The surface this binder covers on arsenate reductase from Pseudomonadota centers on a loop rich in alanine and glycine, which runs into a helix bearing a proline and exposed glutamates. Neighboring loops add a histidine, an arginine and another proline.

Target sequence: MPDTVKTLLFVCTHNRCRSILCEALTNHLAGGRLRAFSAGSQPAGAVHPETLAQLEARGIATAGLKSQSWEAFADLAPDVVVTVCDSAAGEQCPLWMGATAKVHWGLPDPSKVPGPGPEQDAAFAAVIATIEGRLQHLLTREPEHLDQAGFVEALVSLTTEEY

Starting minibinder, 85 residues: GLSARERARDYMEEMGEDIDESRLAVLERIYAAVLRGDLEGAREIVVRAAREAYPEMSERRVERYAEFDVEIAKAFIERQRRREQ

Backbone model:
Amino acid sequence: MPDTVKTLLFVCTHNRCRSILCEALTNHLAGGRLRAFSAGSQPAGAVHPETLAQLEARGIATAGLKSQSWEAFADLAPDVVVTVCDSAAGEQCPLWMGATAKVHWGLPDPSKVPGPGPEQDAAFAAVIATIEGRLQHLLTREPEHLDQAGFVEALVSLTTEEY
Amino acid sequence: GLSARERARDYMEEMGEDIDESRLAVLERIYAAVLRGDLEGAREIVVRAAREAYPEMSERRVERYAEFDVEIAKAFIERQRRREQ
């Protein structure tokens, strides 16, 4: 058993696509070494159908994924909150007001590409590859053995777009 | 208050969708149905539109789009009404 299981809360505005992808991919790849959740500041109320389809096509579990308010996590003390809005494209990030350490993992929103269809499929594949690359690199840092400051530093180091 | 068409257009703008008249017309009908409480009618509109646009789409995916579009419309209308106060 790892000494600690680091927890991540991925946050975007609607919790329908990017934060859902991050949650599902983290839990799939980490094999119990990390635990991820997701939420939105203004939740859509449902996960985008293409988000679910893209995960299922890759054999990634979708049971339990939902669009939910970050208020549902008022009592959770995640180790880090990760915002995933695309600030480089001018998207406003929701402001997490808790004391929890915050890291920004800007991601384009593939669900805004018209679809379903091959252009949207390519956009999903690109974002999924970015998330997977960041997570694989994070896992090489053995996050279960890092202290809080080391874990935050590891997450910040993954904000580059190339993996 | 906002009309169903204005609400649908606001949704498309918030989501970054290009304003396509055909898509807007479908969304307007969905929003109108949700505003009058006809959720089954709203689902039927989505199902019909999805089958017409994507005739090979699986039944499972069509049902997910129906759930998604109806739930989104409900949540978006609620937020719009709060802003109108």

The binder lays helix 4 along the target from Q42 to E56, while helix 1 meets target H14 and a loop reaches target G115 and P116. All structures and binding outcomes here are computed, not measured.

The first variant changes Y to D at position 65 and E to Q at position 71. Binder Y65 rests against target P49 and E50 and hydrogen-bonds to E50, while E71 grazes target A44 through A46. Is this an improvement or a regression?

Prediction: A large regression. No reliable bound arrangement emerges, plausibly because aspartate removes the ring and puts a negative charge beside target E50.

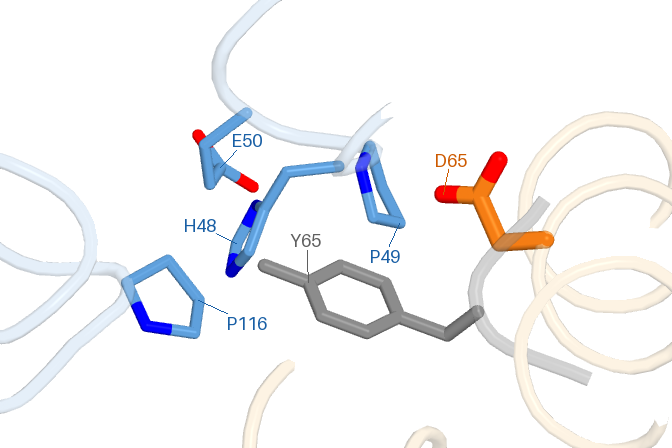
Y to D at position 65, overlaid on the earlier pose near target P49 and E50, with the old side chain gray, the new one orange and target residues blue. The close-ups each come from a single predicted structure, whose polar contacts are dashed; the text follows the consensus of the predictions, so the two can differ.

Binder M57 leans on target P116. Does M to Q at position 57, with Y to H at position 65 over target P49 and E50, weaken or strengthen the grip?

Prediction: It weakens it greatly, leaving the binder's placement uncertain. Histidine may be too small and polar to replace tyrosine.

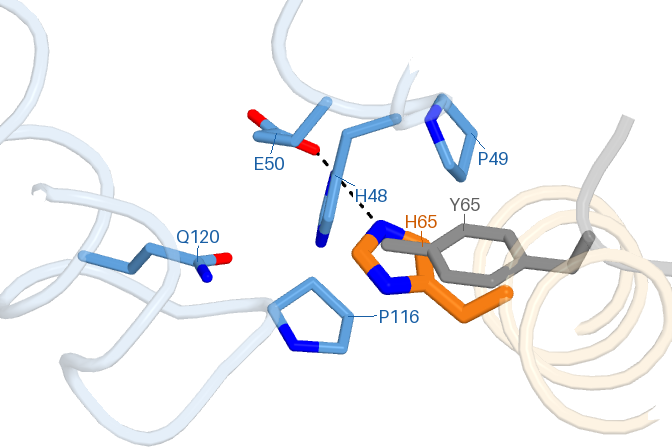
Y to H at position 65, near target H48, P49 and E50.

Binder A75 only brushes target P43 and A44. Does A to V at position 75 strengthen binding when Y to I at position 65 also replaces the ring on target P49?

Prediction: No, binding gets much weaker, with no convincing docked position. Hydrophobicity alone seems insufficient at position 65.

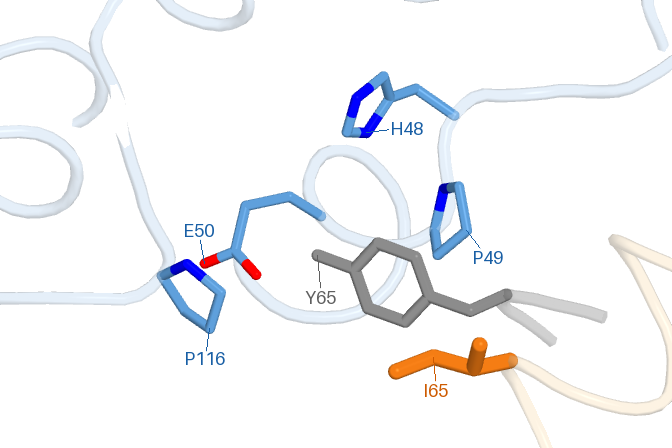
Y to I at position 65, near target P49 and E50.

Binder F68 nestles against target R16 and A46 through P49, and R79 lies against target Q42. What's the verdict on F to Y at position 68 with R to Y at position 79?

Prediction: Unfavorable, with weaker binding. Y68 keeps most of the packing and hydrogen-bonds to target R16, but Y79 makes no lasting contact, a loss that may outweigh the new bond.

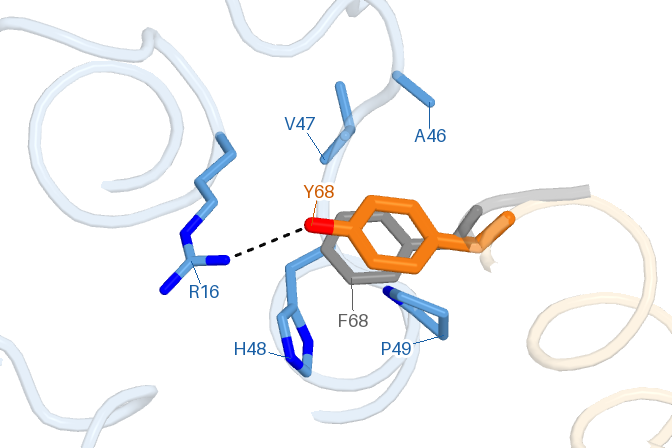
F to Y at position 68, beside target R16 and A46 through P49.

Next, Y to D at position 65 joins R to Y at position 79, replacing side chains that touch target P49, E50 and Q42. Is that a step forward or back?

Prediction: A long step back. The complex is again poorly defined, consistent with an acid being unwelcome beside target E50.

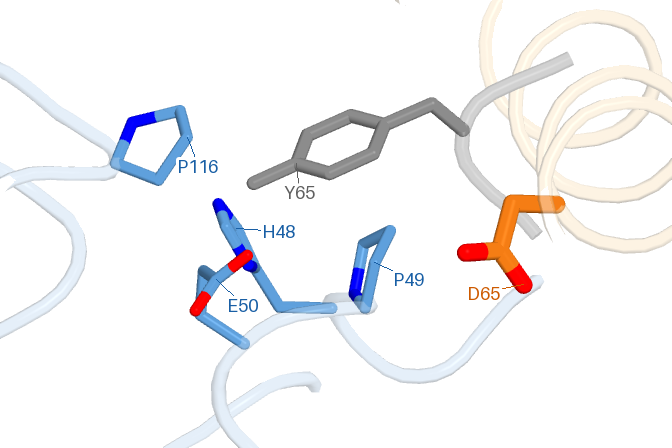
Y to D at position 65, overlaid on the earlier pose near target P49 and E50.

On helix 1, binder M15 touches target H14. Does M to Y at position 15, with F to Y at position 68 beside target R16, loosen or tighten the grip?

Prediction: It tightens it greatly, and both substitutions enter the running best. Y15 spans target H14, R16 and A44, Y68 hydrogen-bonds to target R16, and binder Y65 gains contact with target P116. The broader reach of Y15 probably helps, though neither change is tested alone.

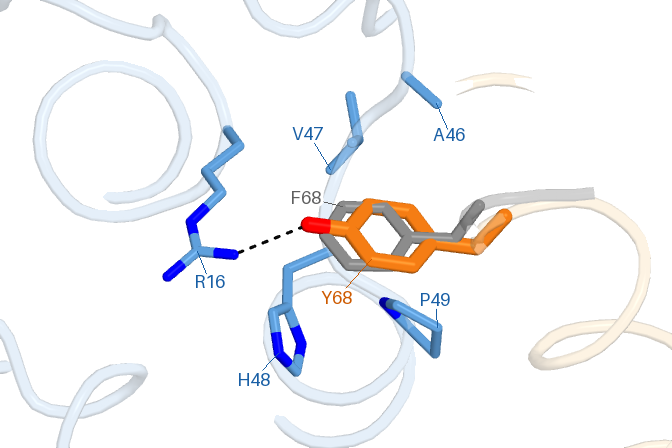
F to Y at position 68, with target R16, H48 and P49.

Binder Y11 skims target R16, and A75 skims target A44 and G45. Do Y to F at position 11 and A to V at position 75 strengthen binding?

Prediction: Yes, and both carry forward. F11 has no persistent contact, but V75 settles on target A44 and binder E71 on target A46, while Y65 leaves target P116. Valine plausibly fills space over the small loop residues.

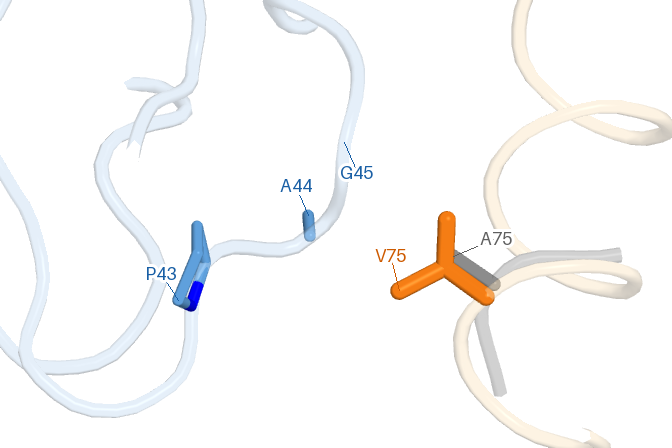
A to V at position 75, facing target P43, A44 and G45.

Binder Y65 and Y68 share target P49 and hydrogen-bond to target E50 and R16, respectively. What's the verdict on Y to M at position 65 with Y to D at position 68?

Prediction: Strongly unfavorable, with no dependable binding mode. Removing both rings probably hollows out the center of the interface.

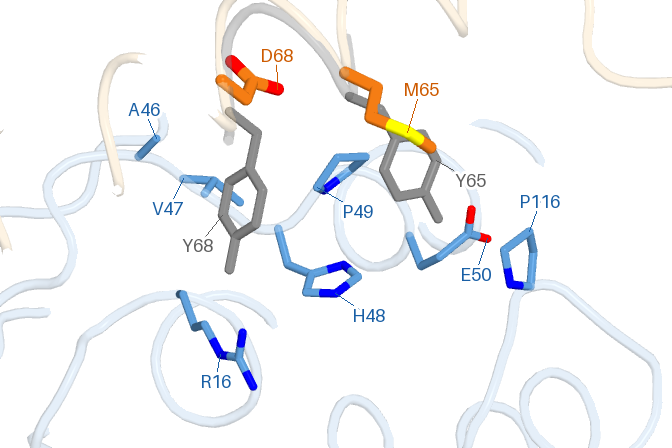
Y to D at position 68 and Y to M at position 65, overlaid on the earlier pose near target R16, P49 and E50.

Binder Y15 covers target H14, R16 and A44, while R64 touches target P49 and L52 and forms a salt bridge with E56. Is Y to M at position 15 with R to T at position 64 an improvement or a regression?

Prediction: A large regression. M15 misses target A44, and T64 retains only target P49. Lost packing and lost charge pairing may both contribute.

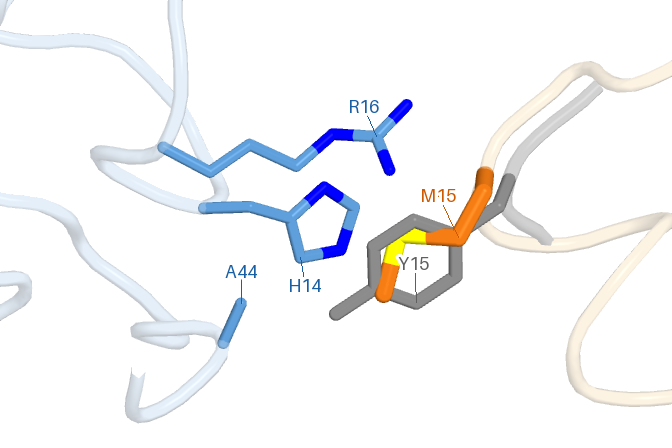
Y to M at position 15, near target H14, R16 and A44.

Binder Y15 and V75 both touch target A44. Does reverting them, Y to M at position 15 and V to A at position 75, weaken or strengthen the hold?

Prediction: It weakens it sharply. M15 keeps only target H14, A75 hardly reaches target A44, and binder E71 leaves target A46, although Y65 regains target P116. Covering the alanine-rich loop appears to matter.

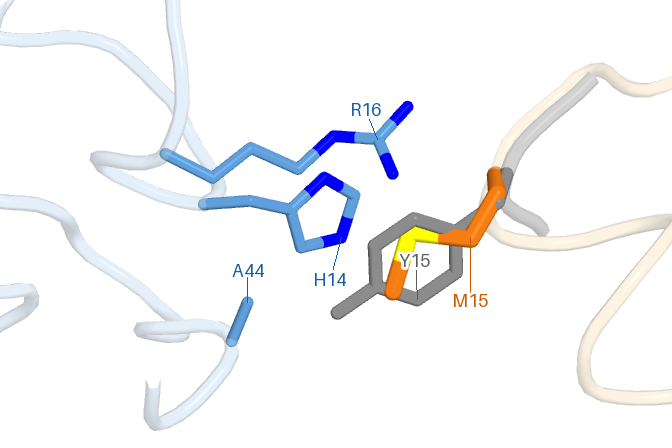
Y to M at position 15, beside target H14, R16 and A44.

Binder E14 hydrogen-bonds to target H14, and E71 rests on target A46. Do E to Q at position 14 and E to Y at position 71 strengthen binding?

Prediction: No, it gets much weaker. Q14 loses the hydrogen bond, while Y71 covers target G45 and A46. Contacts come and go elsewhere, with binder Y54 losing its bond to target G115, so the bulky ring may be shifting the whole binder.

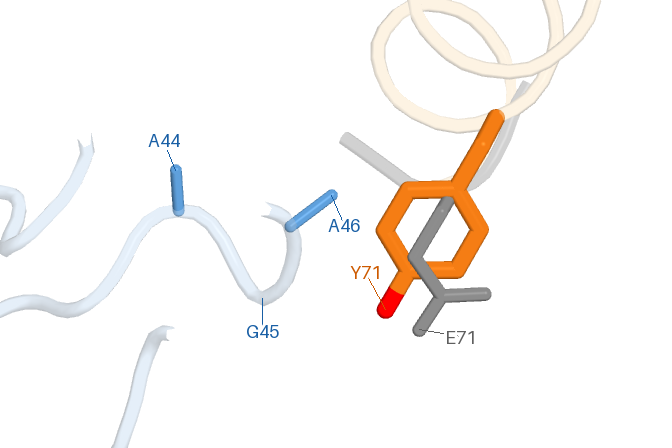
E to Y at position 71, facing target A44, G45 and A46.

In the running best, Y15 lies across target H14, R16 and A44, and M57 only grazes target P116. What's the verdict on Y to F at position 15 with M to L at position 57?

Prediction: Unfavorable, with weaker binding. F15 keeps the same partners and L57 sits against target P116, so the contacts don't explain the decline.

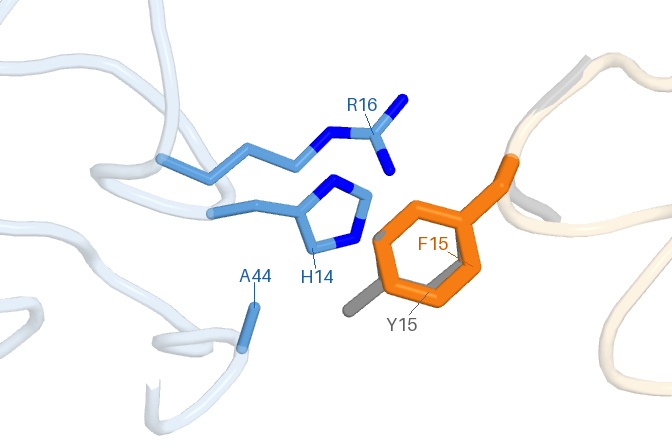
Y to F at position 15, near target H14, R16 and A44.

Binder R60 forms a salt bridge with target E56. Is R to K at position 60, with Y to M at position 15 over target H14, R16 and A44, an improvement or a regression?

Prediction: A regression. K60 preserves the bridge while M15 loses target A44, making the missing ring the likelier cause.

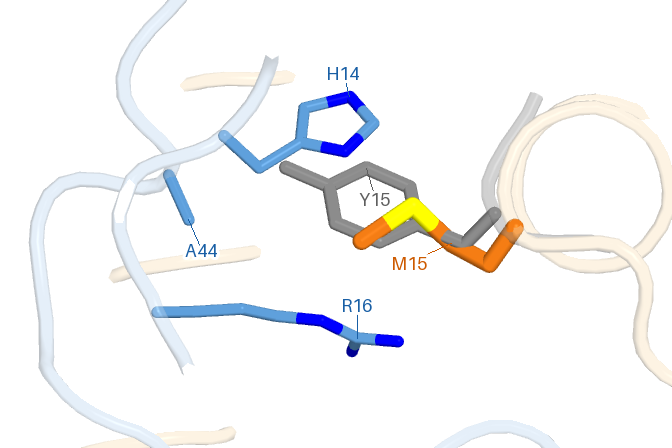
Y to M at position 15, with target H14, R16 and A44.

R to G at position 60 removes a partner of target E56, and E to D at position 71 shortens the side chain on target A46. Does the grip weaken or strengthen?

Prediction: Neither, it is essentially unchanged, and the running best stays. G60 makes no stable contact and D71 merely brushes target A44 and A46. Binder R64 also pairs with target E56, which may make R60 dispensable.

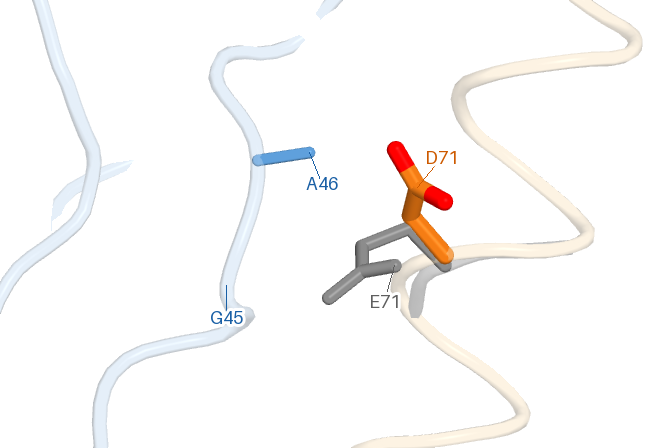
E to D at position 71, near target G45 and A46.

Binder R79 touches and hydrogen-bonds to target Q42, and Y15 spans target H14, R16 and A44. Do Y to N at position 15 and R to N at position 79 strengthen binding?

Prediction: No, it gets far weaker. Neither asparagine holds a contact, binder E14 loses its bond to target H14, and V75 comes off target A44. These small polar side chains probably cannot bridge the gap.

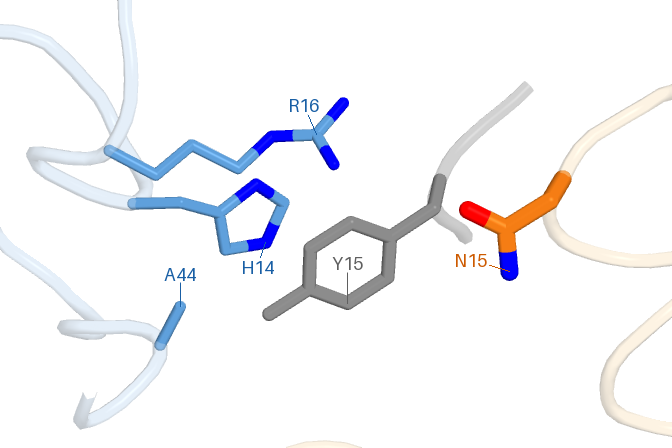
Y to N at position 15, near target H14, R16 and A44.

Binder Y54 hydrogen-bonds to the target's G115 backbone and rests on P116, much as Y65 bonds to target E50 and rests on P49. What's the verdict on Y to M at both positions 54 and 65?

Prediction: Unfavorable, with much weaker binding. Each methionine keeps its proline contact but loses the hydrogen bond, suggesting that nonpolar packing alone is not enough.

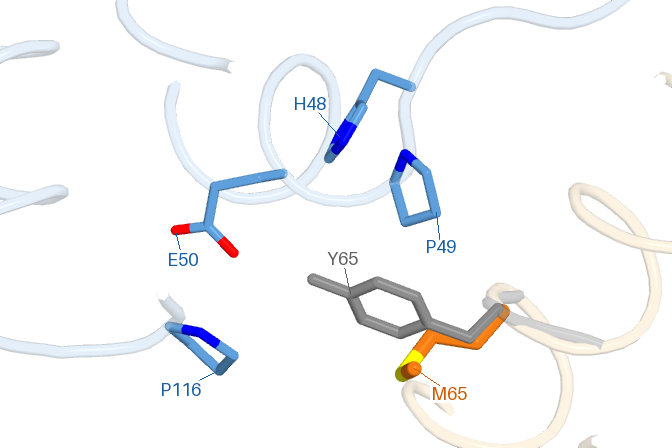
Y to M at position 65, near target P49, E50 and P116.

The best design overall carries Y to F at position 11, M to Y at position 15, F to Y at position 68 and A to V at position 75. It is predicted to bind far better than the start, with a confidently modelled interface.

Final sequence: GLSARERARDFMEEYGEDIDESRLAVLERIYAAVLRGDLEGAREIVVRAAREAYPEMSERRVERYAEYDVEIAKVFIERQRRREQ

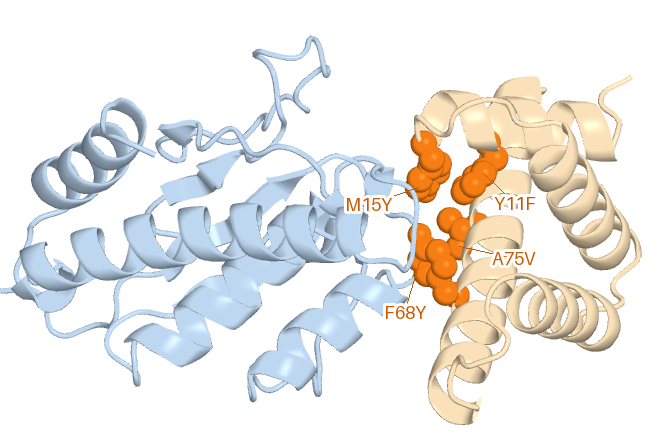
The final complex, with the target pale blue, the binder pale orange and side chains that differ from the start as orange spheres.

For this target, the predictions favor tyrosines at the heart of the binder's interface: Y65 on target P49 and E50, Y68 along target A46 through P49 with a hydrogen bond to R16, and Y15 across target H14, R16 and A44. They also favor aliphatic side chains, I72 and V75, over target A44.

Around that center, the favored design keeps polar partners: E14 for target H14, Y54 for the target's G115 backbone, R61 and R64 for target E50 and E56, and R79 and R83 for target Q42. Their individual worth is uncertain, since substitutions come in pairs and some positions are never varied. Binder R60 looks expendable, and position 71 appears to tolerate a shorter acid. The predictions argue against shortening R64 or replacing R79, and most consistently against giving up tyrosine at position 15 or 65, whether for a polar side chain or a purely hydrophobic one.